# Tuning a nanobody against a Vibrio Hpt domain

The target, an Hpt domain-containing protein from the Vibrio harveyi group: MDKSVFERSTGVAFGSDKGMFFRQLAIKSLQAFQDDARQNCFSNKVLAHRLKGIVSTCGADNAVNVCKKIELYDEIMNKHRTKVIFVRLAAQIICELKHNSEE

The starting nanobody: QVQLVESGGGLVQAGGSLRLSCAASRSDVSLLFMGWYRQAPGKQRELVADIDDFGSTIYADSVKGRFTIARDNAKNTAYLQMNSLKPEDTAVYYCNALQYRGDFSTLWGQGTQVTVSS

Backbone model:
């Protein structure tokens, strides 16, 4: 995760009190997203749009690119495959948000 | 670190053909998507074609029926066959890939110029 992108997107320092609040809010949103992805109740496009919205606010541009690819393919991609990608990608971002808060 | 090496660009007359290649510098990595984007002067970069690791393809409407994307997963190489080229196809063509190696990351080539003269 690029901390400068986070700070540009949120307007607050990554390690500040406000930064820690935004990071925790993003973590909670990502955990709820993982639950939604596991339930198979949503299309690939809806899930990609939701994740893109969350990760854009936390400055994870690489994850935005993954979401754009999945949006492009939409229902051409197998839903089991996209579920695995979404859950893994969210887990990666959660890890990055937690790791840097503990430094 | 994985790099994308592009080749096959150049100058061609309208109606002609070119074949672009994009090879990953390593064959031991998983590339979930490979594709091309293009950027003409004064325009935003736009999708041309994309192919996933199962062979599913996406094409921009402007190139459907003229361009064909393919990949060789053993070599981590993608090919773009460009037929019936038009002056409007003139652009810098950028190879793109999505890598998974414990983490997801996006790779970009440096671009290759394609110029189609009338």
């Amino acid at each position: 995760m690029d901390k400068s992108v986070f700070e540009r997107s949120t307007g607050v320092a990554f390690g500040s009190d406000k930064g820690m609040f935004f990071r925790q809010l993003a973590i909670k949103s990502l955990q709820a997203f993982q639950d939604d992805a596991r339930q198979n109740c949503f299309s690939n496009k809806v899930l990609a749009h939701r994740l893109k919205g969350i990760v854009s606010t936390c400055g994870a541009d690489n994850a935005v690119n993954v979401c754009k690819k999945i949006e492009l393919y939409d229902e051409i991609m197998n839903k089991h495959r996209t579920k695995v990608i979404f859950v893994r990608l969210a887990a990666q971002i959660i890890c990055e948000l937690k790791h840097n808060s503990e430094e | 670190q994985v790099q994308l090496v592009e080749s096959g660009g150049g100058l061609v007359q309208a109606g002609g053909s070119l074949r672009l290649s994009c090879a990953a510098s390593r064959s031991d990595v998983s590339l979930l998507f490979m594709g091309w984007y293009r950027q003409a002067p004064g325009k935003q970069r736009e999708l041309v074609a994309d192919i996933d690791d199962f062979g599913s393809t996406i094409y921009a409407d402007s190139v459907k029926g003229r361009f064909t994307i393919a990949r060789d997963n053993a070599k981590n190489t993608a090919y773009l066959q460009m037929n019936s080229l038009k002056p409007e196809d003139t652009a810098v063509y950028y190879c793109n890939a999505l890598q998974y190696r414990g983490d997801f990351s996006t790779l970009w080539g440096q671009g290759t110029q394609v110029t189609v003269s009338s």

The site is mostly helical, running from the target's Asn62 to Tyr73 and from Arg81 to Glu96, with a loop carrying Ile76, Met77 and Asn78 in between. Numbering is sequential along each chain and follows no antibody scheme.

All structures and binding changes here are computed, not measured. Each step mutates the current lead, initially the starting nanobody, and only predicted improvements are carried forward.

## 1. Would Phe33 to Tyr, Tyr100 to Arg and Phe104 to Tyr be worth keeping together?

No, predicted binding declines sharply. In the current lead, Phe33 of CDR1 rests against the target's Lys69, Tyr73 and Met77. In CDR3, Tyr100 meets the target's Arg88, and Phe104 its Val66, Ile85, Arg88 and Leu89. Added hydroxyls may suit these greasy contacts poorly, and arginine may repel Arg88, but the variant cannot be placed reliably and no single cause stands out.

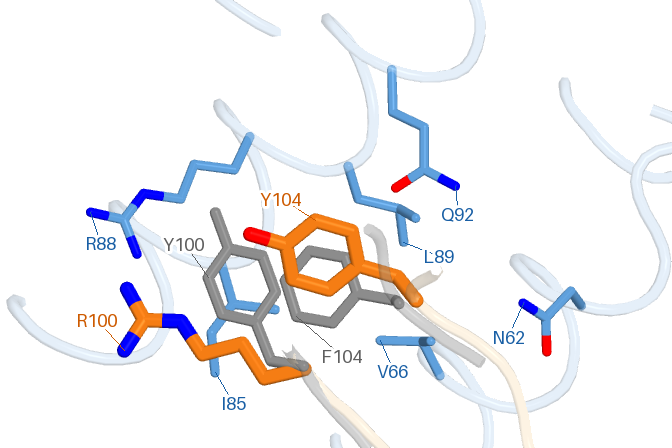
Phe104 to Tyr and Tyr100 to Arg, overlaid on the earlier pose near the target's Val66, Ile85, Arg88 and Leu89, with old side chains gray, new ones orange and target residues blue. Each close-up shows one of several predicted models, with close polar atoms joined by dashes; the text counts only contacts that most of the models share.

## 2. Is binding preserved with Ser56 to Glu?

Yes, predicted binding is essentially preserved, and the current lead stays. In CDR2, serine only grazes the target's Tyr73 and Ile76. Glutamate lies against both and makes a backbone hydrogen bond with Tyr73, but its charge finds no partner.

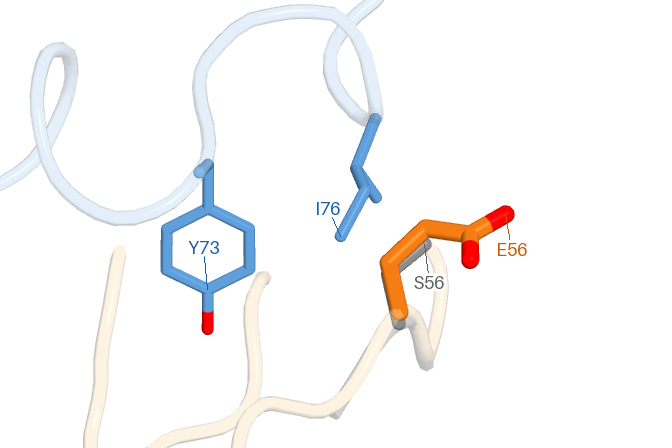
Ser56 to Glu beside the target's Tyr73 and Ile76.

## 3. How would Asp52 to Thr change engagement with the target?

It strengthens predicted engagement, and this becomes the current lead. Threonine keeps this CDR2 position's packing and backbone hydrogen bond with the target's Tyr73, while giving up a salt bridge to its Arg81. New contacts do not explain the gain; perhaps a small neutral residue is easier to bury beside the ring.

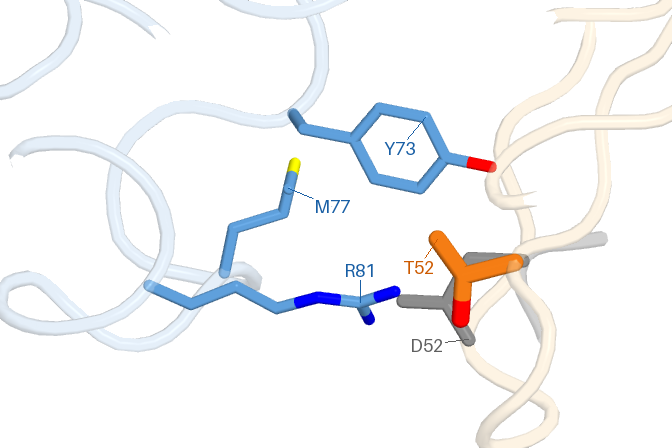
Asp52 to Thr with the target's Tyr73, Met77 and Arg81.

## 4. Is the Ile58 to Tyr variant worse at binding than the current lead?

Yes, it is predicted to be far worse. Isoleucine in CDR2 touches the target's Leu72 and Tyr73, whereas tyrosine keeps only Tyr73. The nanobody shifts, and its Asp50 and Ile51 lose their backbone hydrogen bonds with Tyr73. The larger ring probably fits badly here.

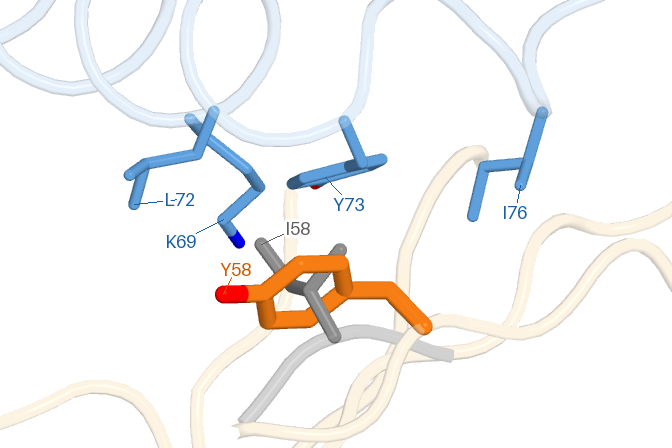
Ile58 to Tyr near the target's Leu72 and Tyr73.

## 5. Do Leu32 to Phe, Asp103 to Ser and Phe104 to Met enhance affinity?

No, predicted affinity is greatly diminished. Phe32 in CDR1 keeps leucine's contact with the target's Ile85 and adds Arg81. In CDR3, however, Ser103 largely lets go of the target's Gln92, and Met104 loses Leu89. A flexible chain may fill that hydrophobic patch less well than a ring, though the mutations' effects cannot be separated.

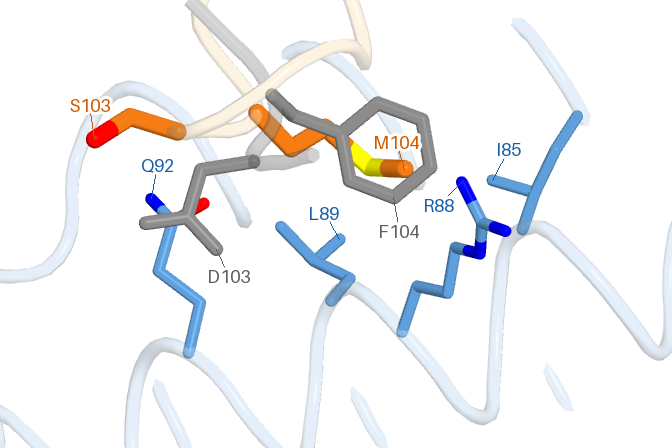
Phe104 to Met and Asp103 to Ser near the target's Ile85, Arg88, Leu89 and Gln92.

## 6. What is the expected effect of Asp50 to Glu, Asn96 to Glu and Leu98 to Asn?

They are expected to diminish binding greatly. The current lead holds the target's Lys69 with a salt bridge from Asp50 in CDR2 and a hydrogen bond from Asn96 in CDR3, while Leu98 covers the target's Val66. No dependable binding arrangement emerges for the variant. Longer acids may crowd the lysine, and asparagine is a poor partner for valine.

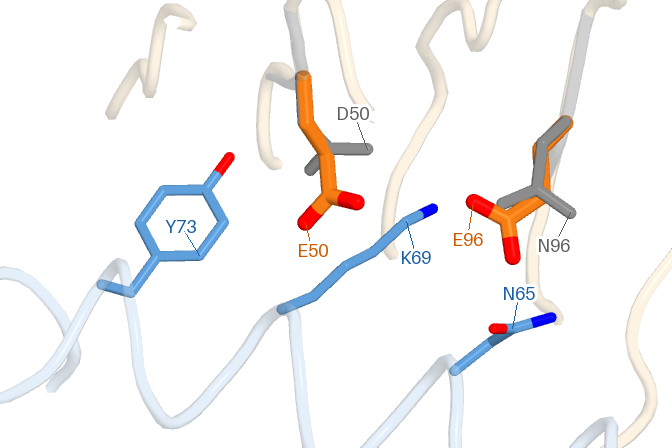
Asp50 to Glu and Asn96 to Glu, overlaid on the earlier pose around the target's Asn65, Lys69 and Tyr73.

## 7. If Thr106 to Ile were adopted, would it be worth keeping?

No, predicted binding falls steeply. Threonine in CDR3 sits against the target's Asn62. Isoleucine makes a backbone hydrogen bond there and reaches Asn65, Val66 and Lys69, but the nanobody's Tyr37 and Asp50 lose their packing with Lys69. The hydrophobic side chain may be disturbing the lysine's polar surroundings.

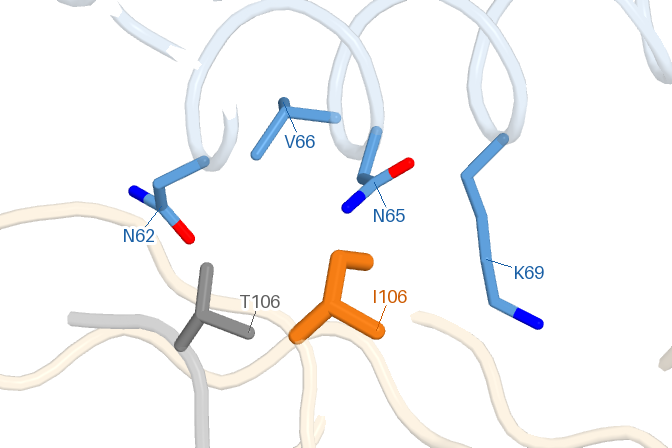
Thr106 to Ile among the target's Asn62, Asn65, Val66 and Lys69.

## 8. Is binding preserved with Phe33 to Leu, Phe54 to Tyr and Thr106 to Ile?

No, it is much reduced in the prediction. Leu33 no longer reaches the target's Met77, while Tyr54 in CDR2 lies against its Arg81 as phenylalanine does. Ile106 again presses on the target's Lys69, and the pose moves. Since Ile106 is costly alone, this says little about the other two mutations.

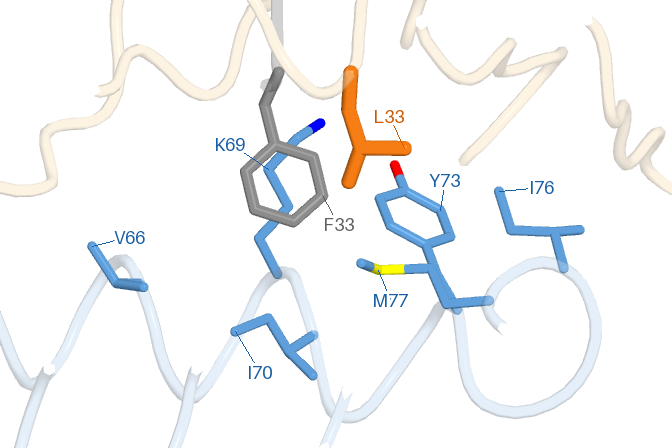
Phe33 to Leu near the target's Lys69, Tyr73 and Met77.

## 9. How would Asn96 to Trp change engagement?

It greatly weakens predicted engagement. Asparagine's hydrogen bond to the target's Lys69 gives way to simple contact with a bulky ring. The framework's Tyr37 gains a hydrogen bond to the lysine, but that apparently cannot make up for losing a compact polar partner.

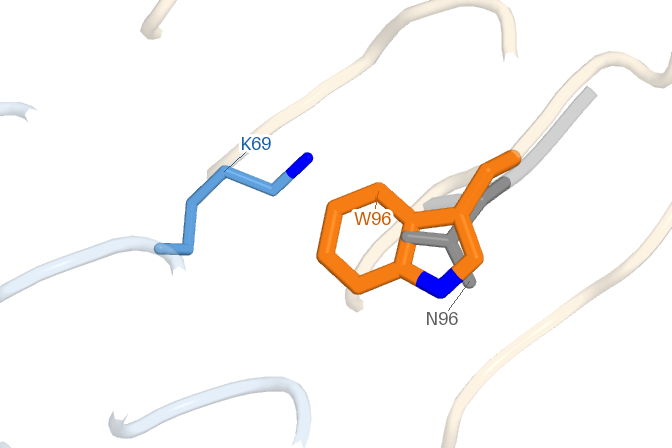
Asn96 to Trp beside the target's Lys69.

## 10. Does the Asn96 to Asp variant bind worse than the current lead?

No, it is predicted to be about equivalent, so asparagine stays. The hydrogen bond with the target's Lys69 becomes a salt bridge from a similarly sized side chain. With the nanobody's Asp50 already pairing with that lysine, extra charge may add little.

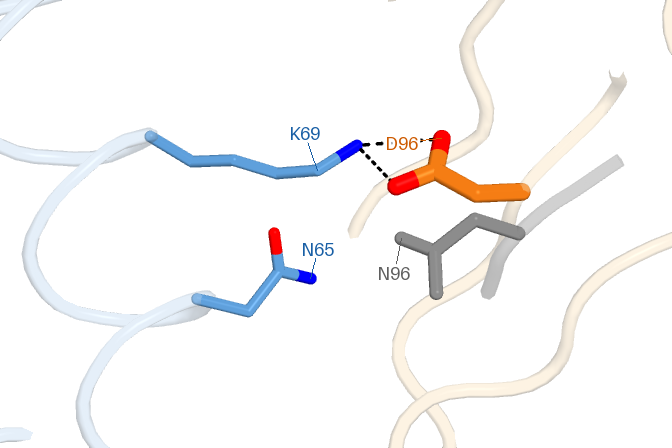
Asn96 to Asp beside the target's Asn65 and Lys69.

## 11. Does Phe33 to Asn enhance affinity?

No, predicted affinity drops drastically. Phenylalanine spans the target's Lys69, Tyr73 and Met77, and with asparagine the model finds no convincing placement. A short polar side chain probably cannot replace that broad nonpolar surface.

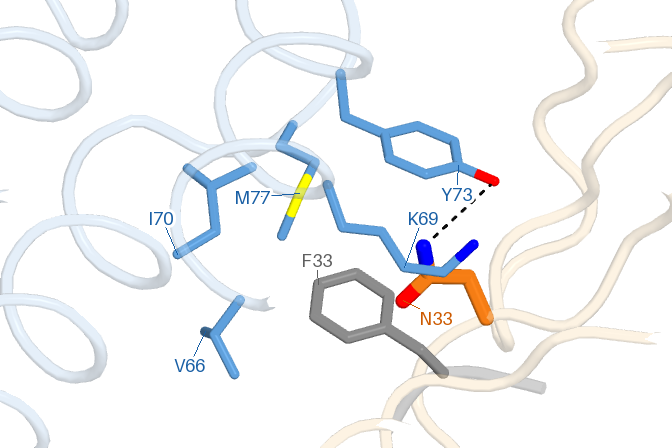
Phe33 to Asn near the target's Lys69, Tyr73 and Met77.

## 12. What should be expected from Ser56 to Gly?

It is expected to diminish binding sharply. In the current lead, Ser56 makes a backbone hydrogen bond with the target's Tyr73, which glycine hardly reaches. Glycine's flexibility may loosen this part of CDR2.

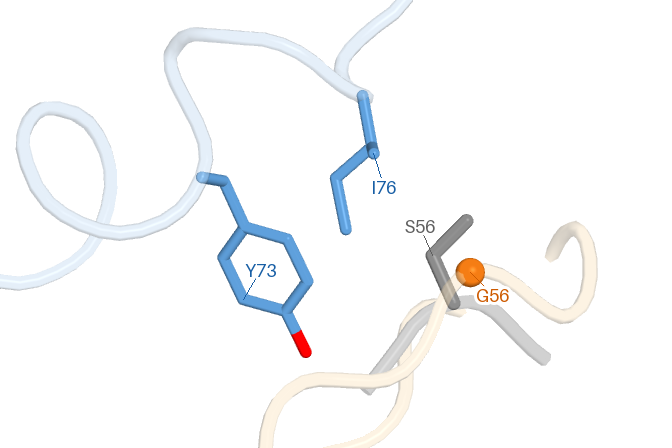
Ser56 to Gly beside the target's Tyr73 and Ile76.

## 13. Would Thr52 to Met be worth adopting?

No, predicted binding declines. Methionine keeps threonine's interactions with the target's Tyr73 and adds its Met77, so the contacts do not explain the loss. A compact side chain may simply shape the loop better.

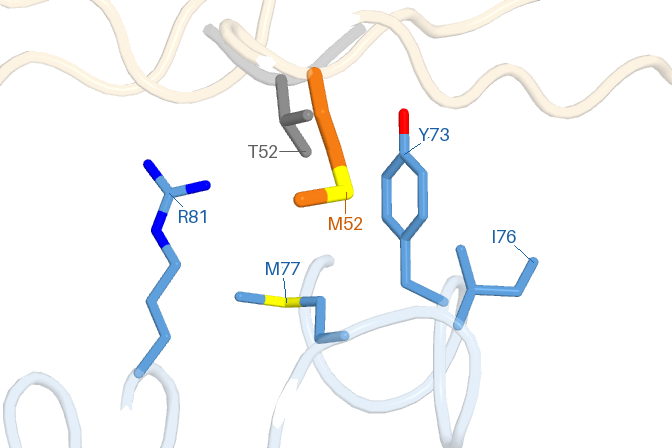
Thr52 to Met near the target's Tyr73 and Met77.

## 14. Does binding hold up with Leu32 to Val, Ser56 to Phe and Thr106 to Gln?

No, predicted binding is greatly reduced. These mutations shorten the residue touching the target's Ile85, put a ring beside its Tyr73 and lengthen the residue facing its Asn62. The modelled complex is too uncertain to show which matters.

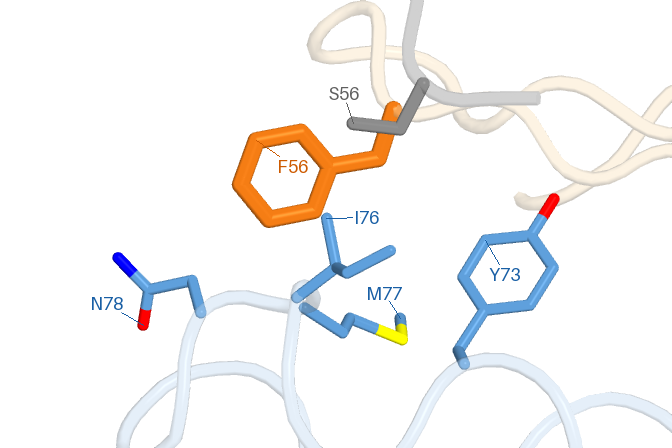
Ser56 to Phe near the target's Tyr73, Ile76, Met77 and Asn78.

## 15. How would Ser56 to Glu change engagement now that Thr52 is present?

It strengthens predicted engagement and joins the current lead. Glutamate keeps the backbone hydrogen bond with the target's Tyr73, leans on Ile76 and forms a salt bridge with Arg81. In step 2, the nanobody's Asp52 already paired with that arginine, so its removal plausibly makes the new acid useful.

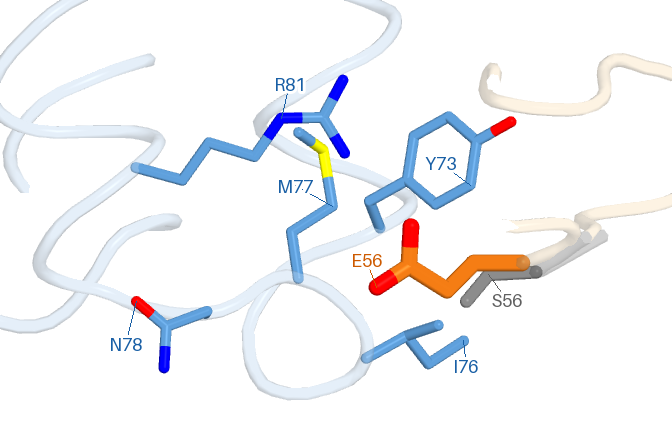
Ser56 to Glu with the target's Tyr73, Ile76 and Arg81.

## 16. Do Phe54 to Arg, Arg101 to Gly and Gly102 to Asn make binding worse?

No, predicted binding is about equivalent, and the current lead stands. Arg54 keeps contact with the target's Arg81 but brings a like charge close, and Glu56 loses its salt bridge. In CDR3, Gly101 and Asn102 only brush the target. The nanobody's Leu98 gains contact with the target's Asn65 and Lys69, perhaps offsetting the losses.

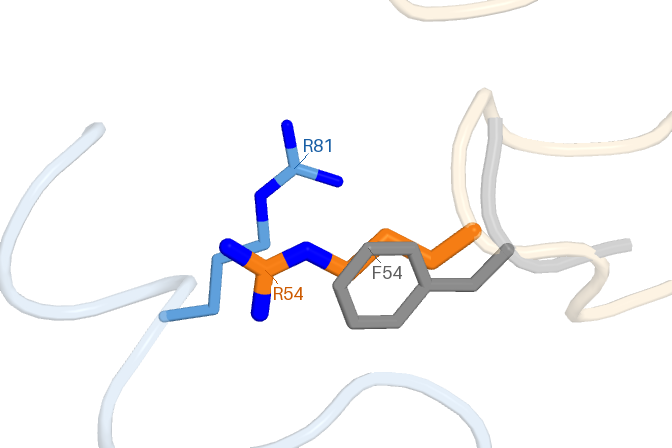
Phe54 to Arg beside the target's Arg81.

## 17. Do Phe54 to Arg, Arg101 to Gly and Ser105 to Pro enhance affinity?

Yes, predicted affinity is enhanced, and all three enter the current lead. Arg54 again sits by the target's Arg81, Glu56 loses its salt bridge and Leu98 extends its contacts. Gly101 makes no lasting contact, and Pro105 just grazes the target's Asn62.

The contacts leave the gain largely unexplained. Proline may steady CDR3, but this variant also differs from step 16 by keeping Gly102, so the credit is uncertain.

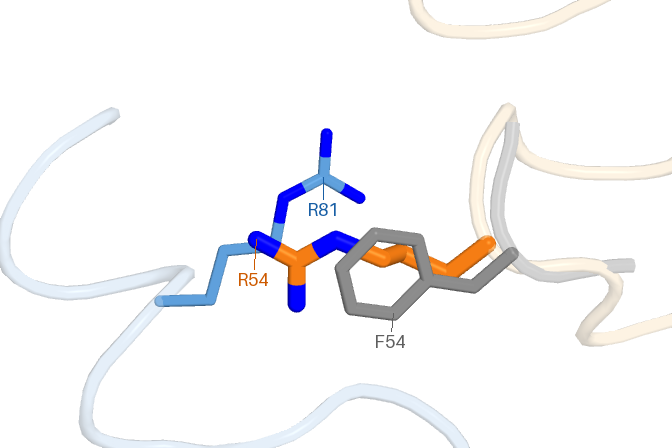
Phe54 to Arg next to the target's Arg81.

## 18. What is the expected effect of Thr106 to Glu?

It is expected to have little effect, so threonine stays. Threonine now hydrogen bonds to the target's Asn62 and Asn65, while glutamate bonds only to Asn65. Given isoleucine's result, polarity seems to matter more here than exact length.

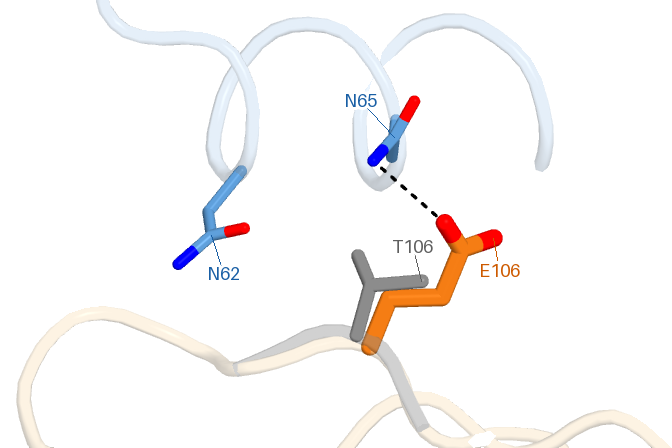
Thr106 to Glu beside the target's Asn62 and Asn65.

## 19. Would Ile58 to Asn, Tyr100 to Leu and Gly102 to Asn be worth keeping?

No, predicted binding declines steeply. Asn58 loses the target's Leu72, Leu100 scarcely reaches its Arg88, and Asn102, like glycine, only skims its Gln92. The nanobody shifts, and Thr52 loses its backbone hydrogen bond with the target's Tyr73. Losing Leu72 echoes step 4, though any of the mutations could contribute.

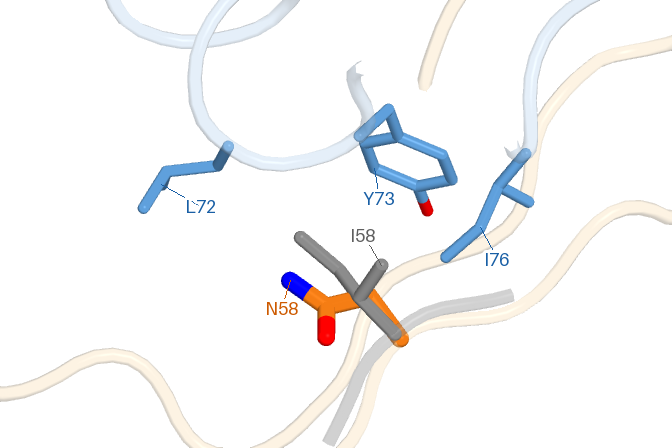
Ile58 to Asn near the target's Leu72, Tyr73 and Ile76.

## What does this target want from a binder?

The best design comes from step 17: QVQLVESGGGLVQAGGSLRLSCAASRSDVSLLFMGWYRQAPGKQRELVADITDRGETIYADSVKGRFTIARDNAKNTAYLQMNSLKPEDTAVYYCNALQYGGDFPTLWGQGTQVTVSS

It carries Asp52 to Thr, Phe54 to Arg, Ser56 to Glu, Arg101 to Gly and Ser105 to Pro. Its interface is modelled with confidence, and it is predicted to bind far better than the starting nanobody.

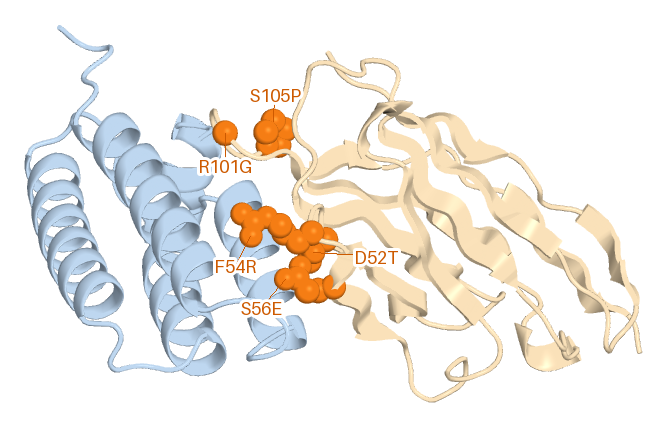
The final complex, with the target pale blue, the nanobody pale orange and side chains that differ from the start as orange spheres.

The predictions favor a close fit around the target's Lys69 and Tyr73. On the nanobody, that means Phe33 lying across both, Asp50 bonding to both, and a small polar Asn or Asp at 96 facing the lysine. In CDR2 they favor compact Thr52, Glu56 alongside it, and aliphatic Ile58 against the target's Leu72. Position 106 suits a polar residue that can bond to the target's asparagines.

The nanobody's Leu98, Tyr100 and Phe104 cover the target's Val66, Arg88 and Leu89 and appear worth retaining, though they are only changed in groups. Arg54, Gly101 and Pro105 are likewise supported only as a set.

The predictions argue against bulky rings at 58 or 96, a small polar residue at 33, methionine at 52, glycine at 56 and isoleucine at 106. Extra contact is no reliable gain, especially when it disturbs the hold on the target's Lys69 and Tyr73.